# Reshaping a nanobody against an archaeal toxin

An arginine projects from a helix beside a short, largely hydrophobic strand, offering a binder both a positive charge and a long aliphatic stem. It belongs to the target, the cytotoxic translational repressor of an archaeal toxin-antitoxin stability system. Every structure and outcome here is a computed prediction, and binding has not been measured.

Target sequence: MSYNVLIAADAREYVSVLDEKSTRIVKENLRKLADDPYPRPKSGSGDQEKVVVDGEEIYRLHIGRTHTAFYDVLEGENEVRVVEIMDIDEAHRRYD

Starting nanobody (VHH): EVQLVESGGGLVQAGGSLRLSCVASGIIKELSLLAWYRQPPGNERDWVATILLDFPIYADSVKGRFTVSRDNAKNTLYLQMNSLEPEDTATYYCWDQDRRIWGQGTLVTVSS

Folding the sequences together gives this model.
Amino acid sequence: MSYNVLIAADAREYVSVLDEKSTRIVKENLRKLADDPYPRPKSGSGDQEKVVVDGEEIYRLHIGRTHTAFYDVLEGENEVRVVEIMDIDEAHRRYD
Amino acid sequence: EVQLVESGGGLVQAGGSLRLSCVASGIIKELSLLAWYRQPPGNERDWVATILLDFPIYADSVKGRFTVSRDNAKNTLYLQMNSLEPEDTATYYCWDQDRRIWGQGTLVTVSS
């Protein structure tokens, strides 16, 4: 099943200042959310997980060893909404 | 201030092709997501295709038959539709995520 993927302005801005290599890696990983936005503990790569932030469930995607994307899945609309992308140190500081 | 105007719809026989255009008025220099949706008669609006950060992504029902593309110089989003089927009959809409605006739509009718 395929999902539309929507990228919030803050996440797009994050990507806009990356170098060419990092930009390609982030884009390739975000593209995967269109096909499979859910964690797969048994068969997945382990780069996606459901977490709780401020009492609400959200998903995060680890991109390489340096970036983390936070996203929602809206099944009623067949949409994935990427809310934020940040480096892994900042993600740990804010949410872990 | 930004408007989306779709064009290129019409009546076509099954197996045929059409190319839709969506012209955006105003500034679209951002990396905003632009997308095609469609609404079959008597049904809800369904996602068709998006350009995600320069990568096209497609609904399963149109993969391999439709191609989305963008010409930033003309502020235009395109949808090339090949191998059309009667089930592709719908009003096709352009969508801008950032501005939360729809175009007026263009009707595509695919006859058997």

Numbering is sequential along each chain and follows no antibody scheme. In the starting model, that arginine, target R12, forms a salt bridge with binder D98 in CDR3. CDR1 lies beside target L6, I7 and R12, while CDR2 spans the strand and the helix carrying target K27 and R31. The framework meets the target's N-terminal residues. This design is the first running best.

## Trial 1

What happens with D54W, in the binder's CDR2?

Result: Predicted affinity decreases sharply. Binder D54 forms a salt bridge with target K27, which a bulky, neutral tryptophan cannot keep. Losing that charge pair is a plausible cause, although the variant cannot be placed reliably on the target.

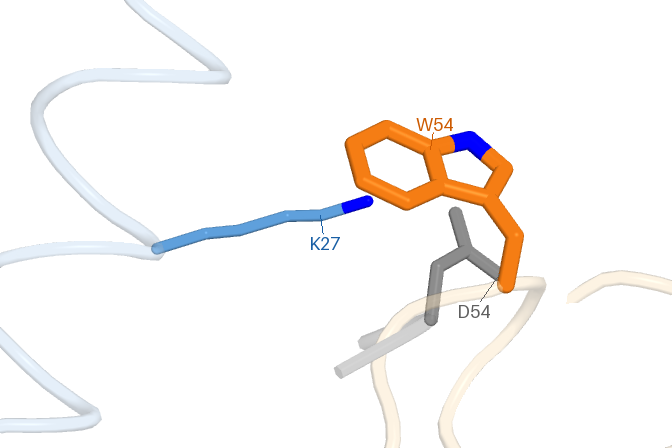
Binder edit D54W is shown with the old side chain in gray, the new one in orange and target K27 in blue. Here and below, any dashes link polar atoms that lie close in one sampled model; the discussion ignores those that don't recur across predictions.

## Trial 2

How does the CDR3 edit D98M fare?

Result: It underperforms badly in silico. Methionine has no negative charge to replace binder D98 in its salt bridge with target R12. No dependable binding geometry emerges, which suggests that the bridge helps locate the binder.

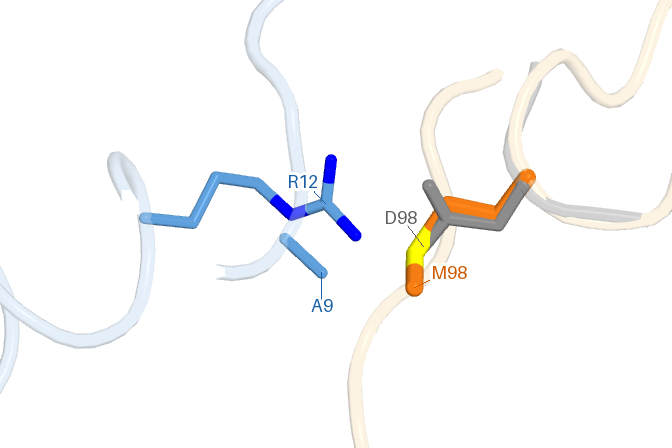
D98M is laid onto the earlier design's pose, beside target A9 and R12.

## Trial 3

What does an aromatic ring in CDR2, L52F, do?

Result: The modelled interaction gets stronger, and L52F enters the running best. Binder L52 rests against target V5 and I7, whereas phenylalanine keeps I7 and reaches R12 and V15 on the helix. Covering nonpolar surface between strand and helix seems to outweigh the loss of a backbone hydrogen bond from binder L53 to target K27.

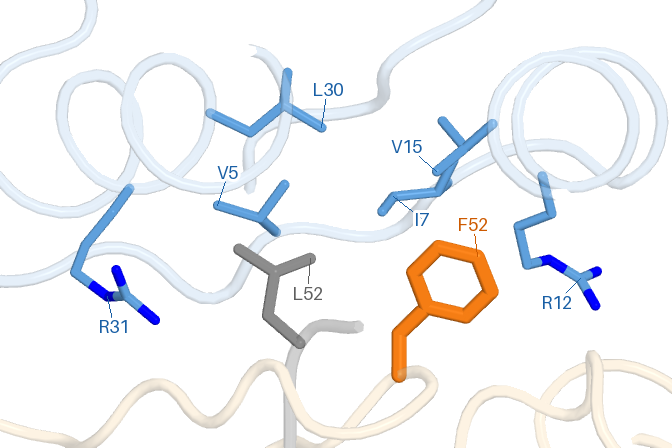
L52F appears among target V5, I7, R12, V15, L30 and R31.

## Trial 4

What follows when CDR2 and CDR3 change together, in F55L/Q97K?

Result: Predicted affinity decreases steeply. In the running best, binder F55 lies against target K27, L30 and R31, and binder Q97 against target L6. The edits shrink a hydrophobic side chain and add a positive charge, but the new complex is too uncertain to interpret, and this trial cannot separate their effects.

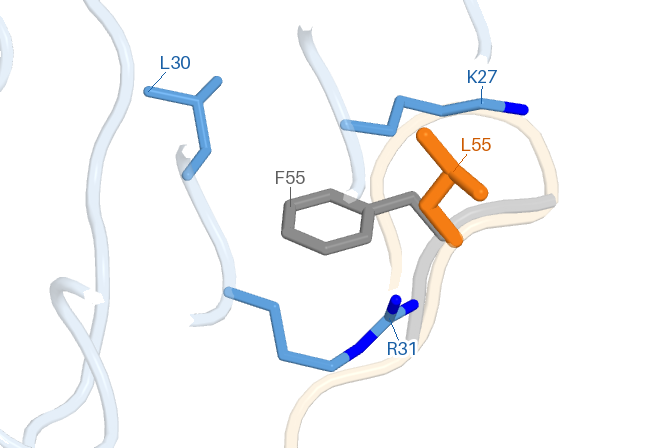
F55L is overlaid on the earlier design's pose, near target K27, L30 and R31.

## Trial 5

How does the framework edit T50R compare?

Result: The modelled interaction gets much weaker. Binder T50 makes a hydrogen bond to target N4, as do binder Y37 and W47 in the starting model. A long, charged arginine probably crowds this polar cluster, though the variant yields no trustworthy pose to confirm it.

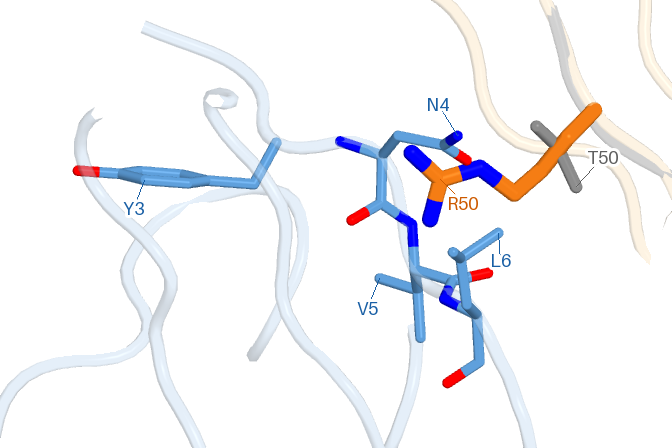
T50R is laid onto the earlier design's pose, alongside target Y3, N4, V5 and L6.

## Trial 6

What is the effect of L33N/L34M in CDR1?

Result: Predicted affinity is essentially unchanged, and neither edit is kept. Binder L33 covers target L6 and I7, while the polar asparagine only grazes I7 and R12. Binder position 34 has no persistent target contact as either residue. A new contact between binder F52 and target L6 may offset the lost packing.

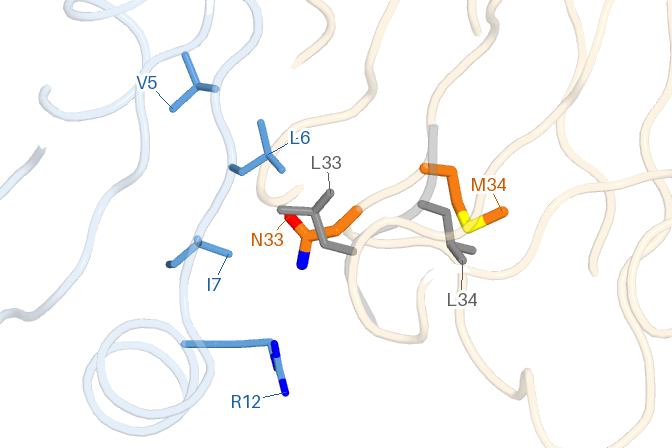
L33N/L34M is shown with target V5, L6, I7 and R12.

## Trial 7

What about asparagine elsewhere in CDR1, as L31N?

Result: This variant outperforms the running best in silico and replaces it, carrying L31N/L52F forward. Binder position 31 keeps its backbone hydrogen bond to target R12 and trades packing against target S16 for a hydrogen bond to target E13. An amide likely suits this polar helix face better than leucine does.

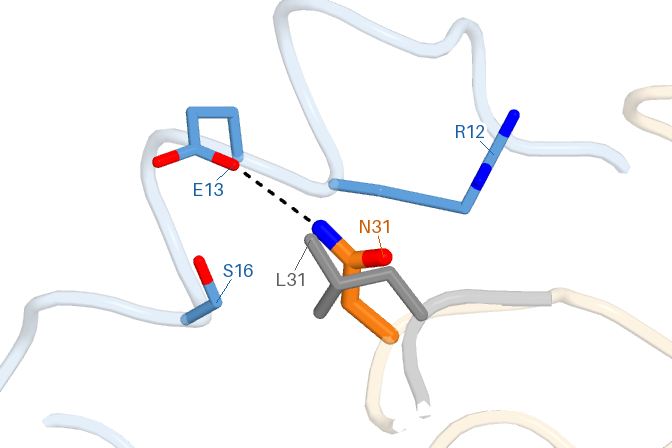
L31N appears beside target R12, E13 and S16.

## Trial 8

How do tyrosines in CDR1 and CDR2, N31Y/F55Y, perform?

Result: They underperform by a wide margin in silico. Binder Y31 leans on target S16 without the hydrogen bonds to R12 and E13. Binder Y55 keeps target K27 and R31 but exchanges L30 for E28, and binder F52 shifts from target R12 and V15 toward V5, L30 and R31. Either tyrosine could be behind this rearrangement.

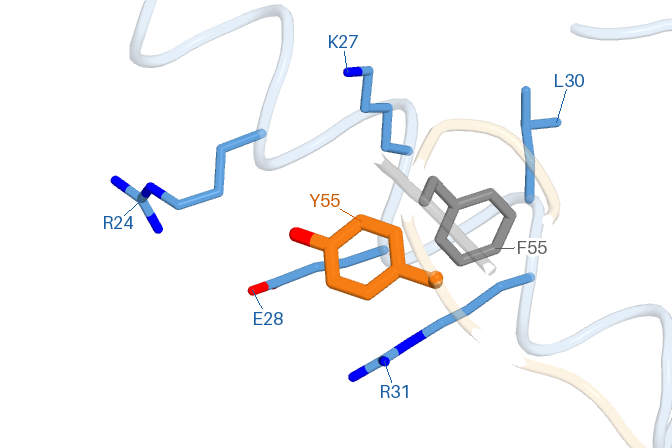
F55Y is shown with target R24, K27, E28, L30 and R31.

## Trial 9

What comes of L53G in CDR2?

Result: There is a large decrease in predicted affinity. Binder L53 only brushes target V15 and T23, and glycine scarcely meets target K27, so direct contacts explain little. Elsewhere, binder F52 gains contact with target K27, and binder N31 loses its hydrogen bonds to target R12 and E13. Glycine's flexibility may let the loops settle differently.

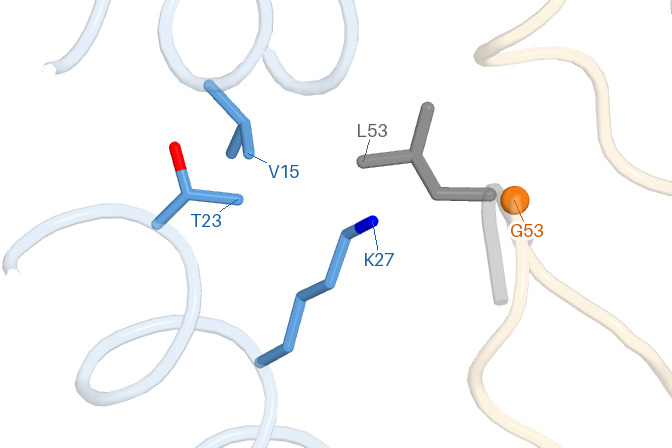
L53G appears near target V15, T23 and K27.

## Trial 10

With binder N31 in place, what does the CDR2 reversion F52L do?

Result: The modelled interaction gets weaker. Leucine returns to target V5 and I7, leaving R12 and V15. Binder L53 and Q97 gain packing, but binder N31 loses its bond to target E13, and binder F55 loses target L30. As in trial 3, the ring's reach to the helix appears useful.

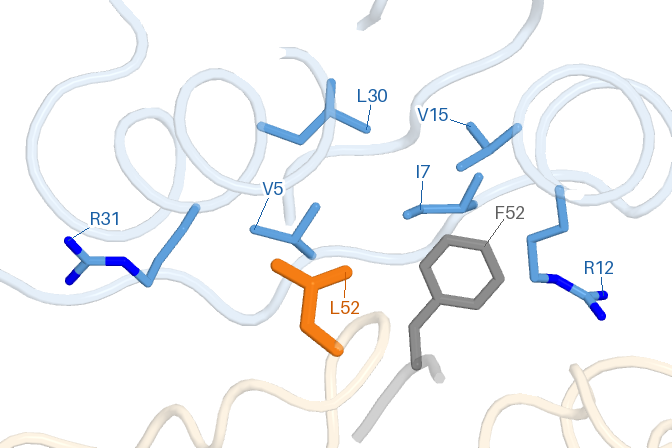
F52L is shown among target V5, I7, R12, V15, L30 and R31.

## Trial 11

How does D54W behave in the CDR2 of the present running best?

Result: Predicted affinity decreases. This time the variant can be placed, and its tryptophan makes only glancing contact with target K27 where aspartate forms a salt bridge. Binder L53 gains packing against that lysine, apparently too little to replace the charge pair.

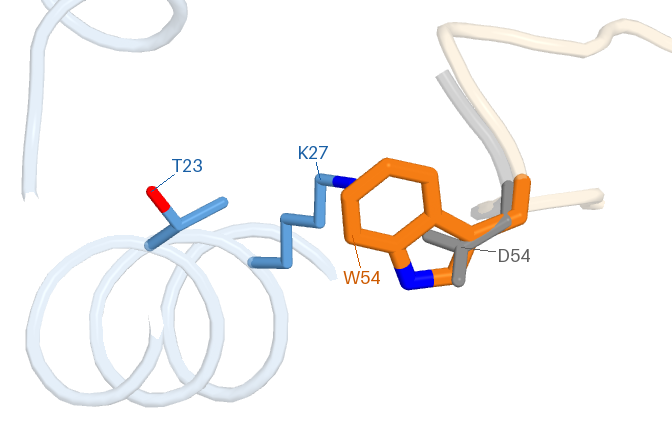
D54W appears beside target T23 and K27.

## Trial 12

What if CDR1 and CDR2 swap side chains, in L33F/F55L?

Result: The pair underperforms heavily in silico. Binder F33 meets target V5, L6 and R12 but leaves I7, while binder L55 retains only target R31. Binder L53 gains packing and a backbone hydrogen bond with target K27, yet binder D54 loses its salt bridge there. Binder N31 also parts from target E13, and binder I57 from target N4. The disruption cannot be assigned to either edit alone.

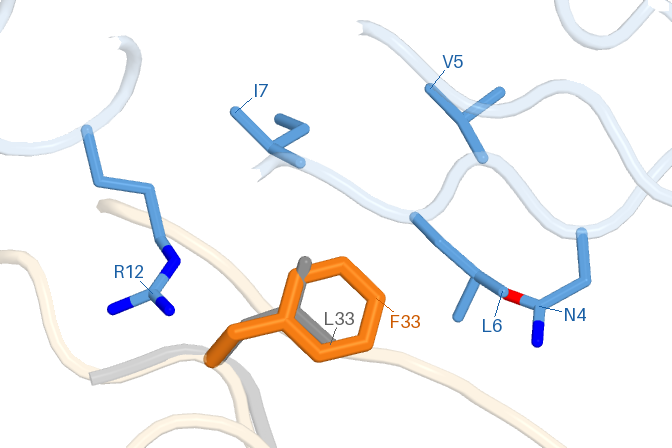
L33F is shown with target N4, V5, L6, I7 and R12.

## Trial 13

How does L33F/F55R, at the same loop positions, compare?

Result: The modelled interaction gets far weaker. Binder L33 normally covers target L6 and I7, and binder F55 sits against target K27, L30 and R31. Arginine might be repelled by that basic patch, and phenylalanine might crowd the strand, but without a reliable pose both ideas remain conjecture.

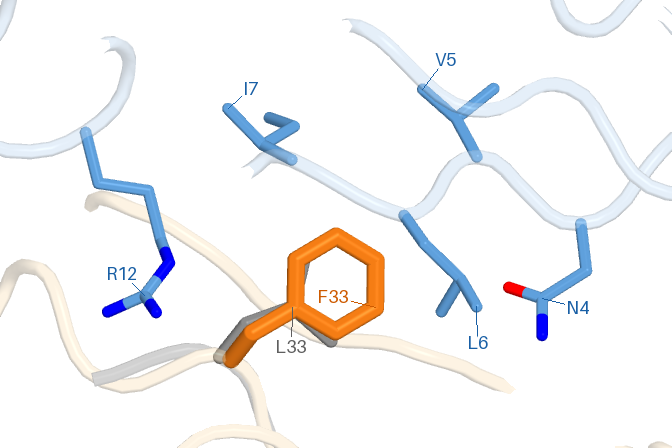
L33F is overlaid on the earlier design's pose, near target N4, V5, L6, I7 and R12.

## Trial 14

What does the CDR3 edit Q97K do by itself?

Result: Predicted affinity decreases greatly. Binder Q97 makes a hydrogen bond to the backbone of target I7, whereas lysine finds no lasting partner and the binder docks differently. A positive charge near target R12 may be unfavorable. This edit could be enough to account for trial 4.

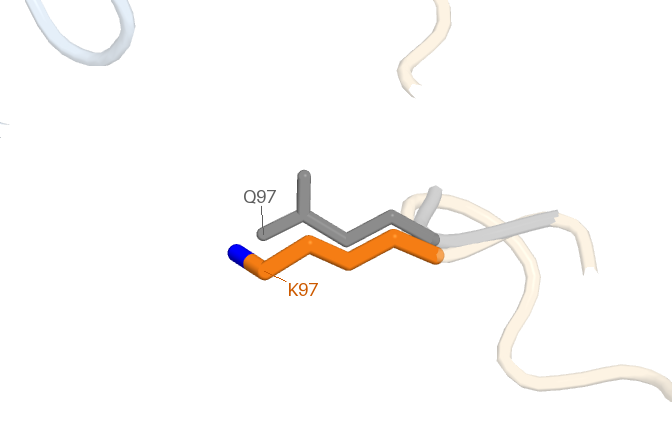
Q97K is shown with the old binder laid onto the new pose and no target residue close enough to draw.

## Trial 15

What happens with tryptophan in CDR1, as L33W?

Result: In silico, it underperforms severely. Binder W33 extends leucine's contacts with target L6 and I7 to N4, V5 and R12, and makes a hydrogen bond to the V5 backbone. Binder L53 gains contacts too. However, binder D54 loses its salt bridge to target K27, and binder Q97 its bond to target I7. The large ring seems to displace interactions worth more than those it adds.

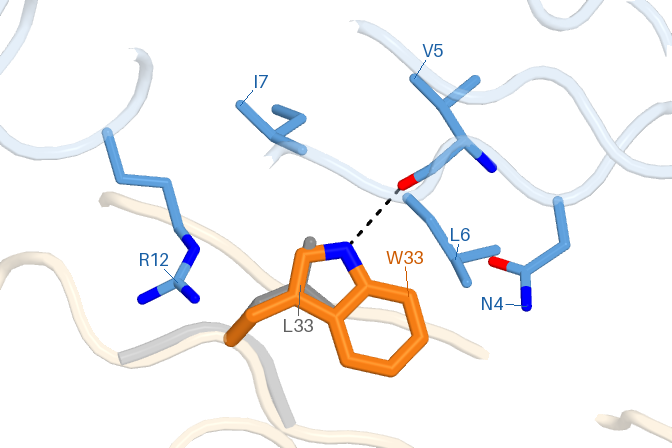
L33W appears against target N4, V5, L6, I7 and R12.

## Trial 16

How does L53V in CDR2 turn out?

Result: The modelled interaction gets weaker. Valine skims target K27 much as leucine skims target V15 and T23, but binder N31 loses its hydrogen bond to target E13. Glycine loses that bond too, which hints that binder L53 helps position the loops.

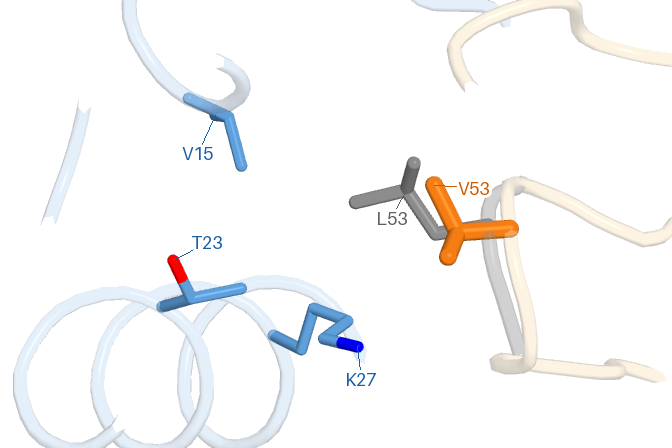
L53V is shown near target V15, T23 and K27.

## Trial 17

What is the effect of F55L/I57F, both in CDR2?

Result: Predicted affinity increases, and both edits join the running best. Binder L55 keeps target K27 and R31 but releases L30, while binder F57 keeps target V5 and A34 but releases N4. Binder Q97 gains a hydrogen bond to target R12. The ring may fill the nonpolar space by target V5 and A34 better, though neither edit is tested alone.

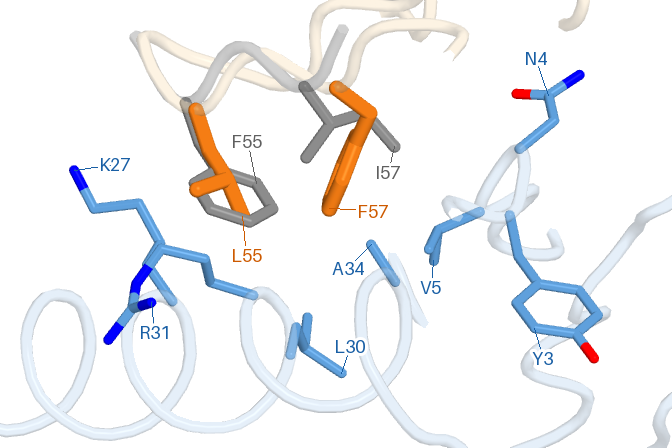
F55L/I57F appears with target Y3, N4, V5, K27, L30, R31 and A34.

## The overall best

The best design carries L31N/L52F/F55L/I57F. It far outperforms the start in silico, and its interface is predicted with confidence.

Final sequence: EVQLVESGGGLVQAGGSLRLSCVASGIIKENSLLAWYRQPPGNERDWVATIFLDLPFYADSVKGRFTVSRDNAKNTLYLQMNSLEPEDTATYYCWDQDRRIWGQGTLVTVSS

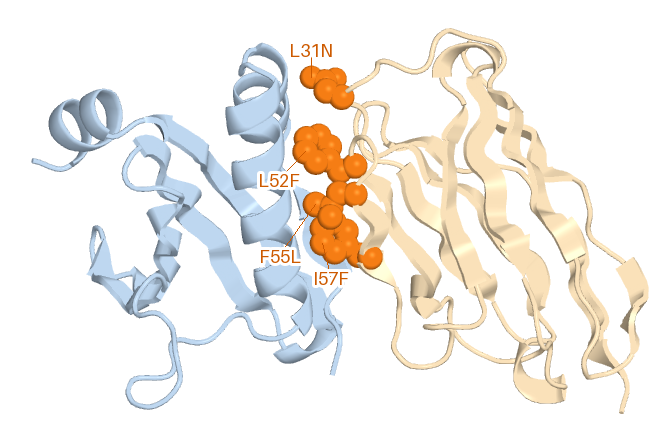
The whole final complex shows the target in pale blue and the binder in pale orange, with side chains that differ from the start as orange spheres.

## What this target wants

The predictions favor acidic partners for the target's basic residues: binder D54 for target K27, and binder D98 for target R12. They also favor neutral amides nearby, with binder N31 bonding to target E13, and binder Q97 to target R12 and the I7 backbone.

For nonpolar packing, they favor phenylalanine at binder position 52, across target I7, R12 and V15. Binder L55 and F57 are favored as a pair, the leucine against target K27 and R31 and the ring against target V5 and A34. Leucine is the preferred residue among those tried at binder position 53, and a medium-sized side chain appears to suit binder position 33, over target L6 and I7.

In the framework, binder Y37, W47 and the small, polar T50 form hydrogen bonds to target N4. Binder D60 and K63 bond to target S2, with the lysine also pairing with target D35. Of these binder residues, only T50 is tested.

The predictions argue against removing either aspartate at binder positions 54 and 98, placing long cationic side chains at 50 or 97, shrinking 52 or 53, or putting a bulky aromatic at 33. Extra contact is a poor trade in these models when it costs the salt bridges and hydrogen bonds already in place.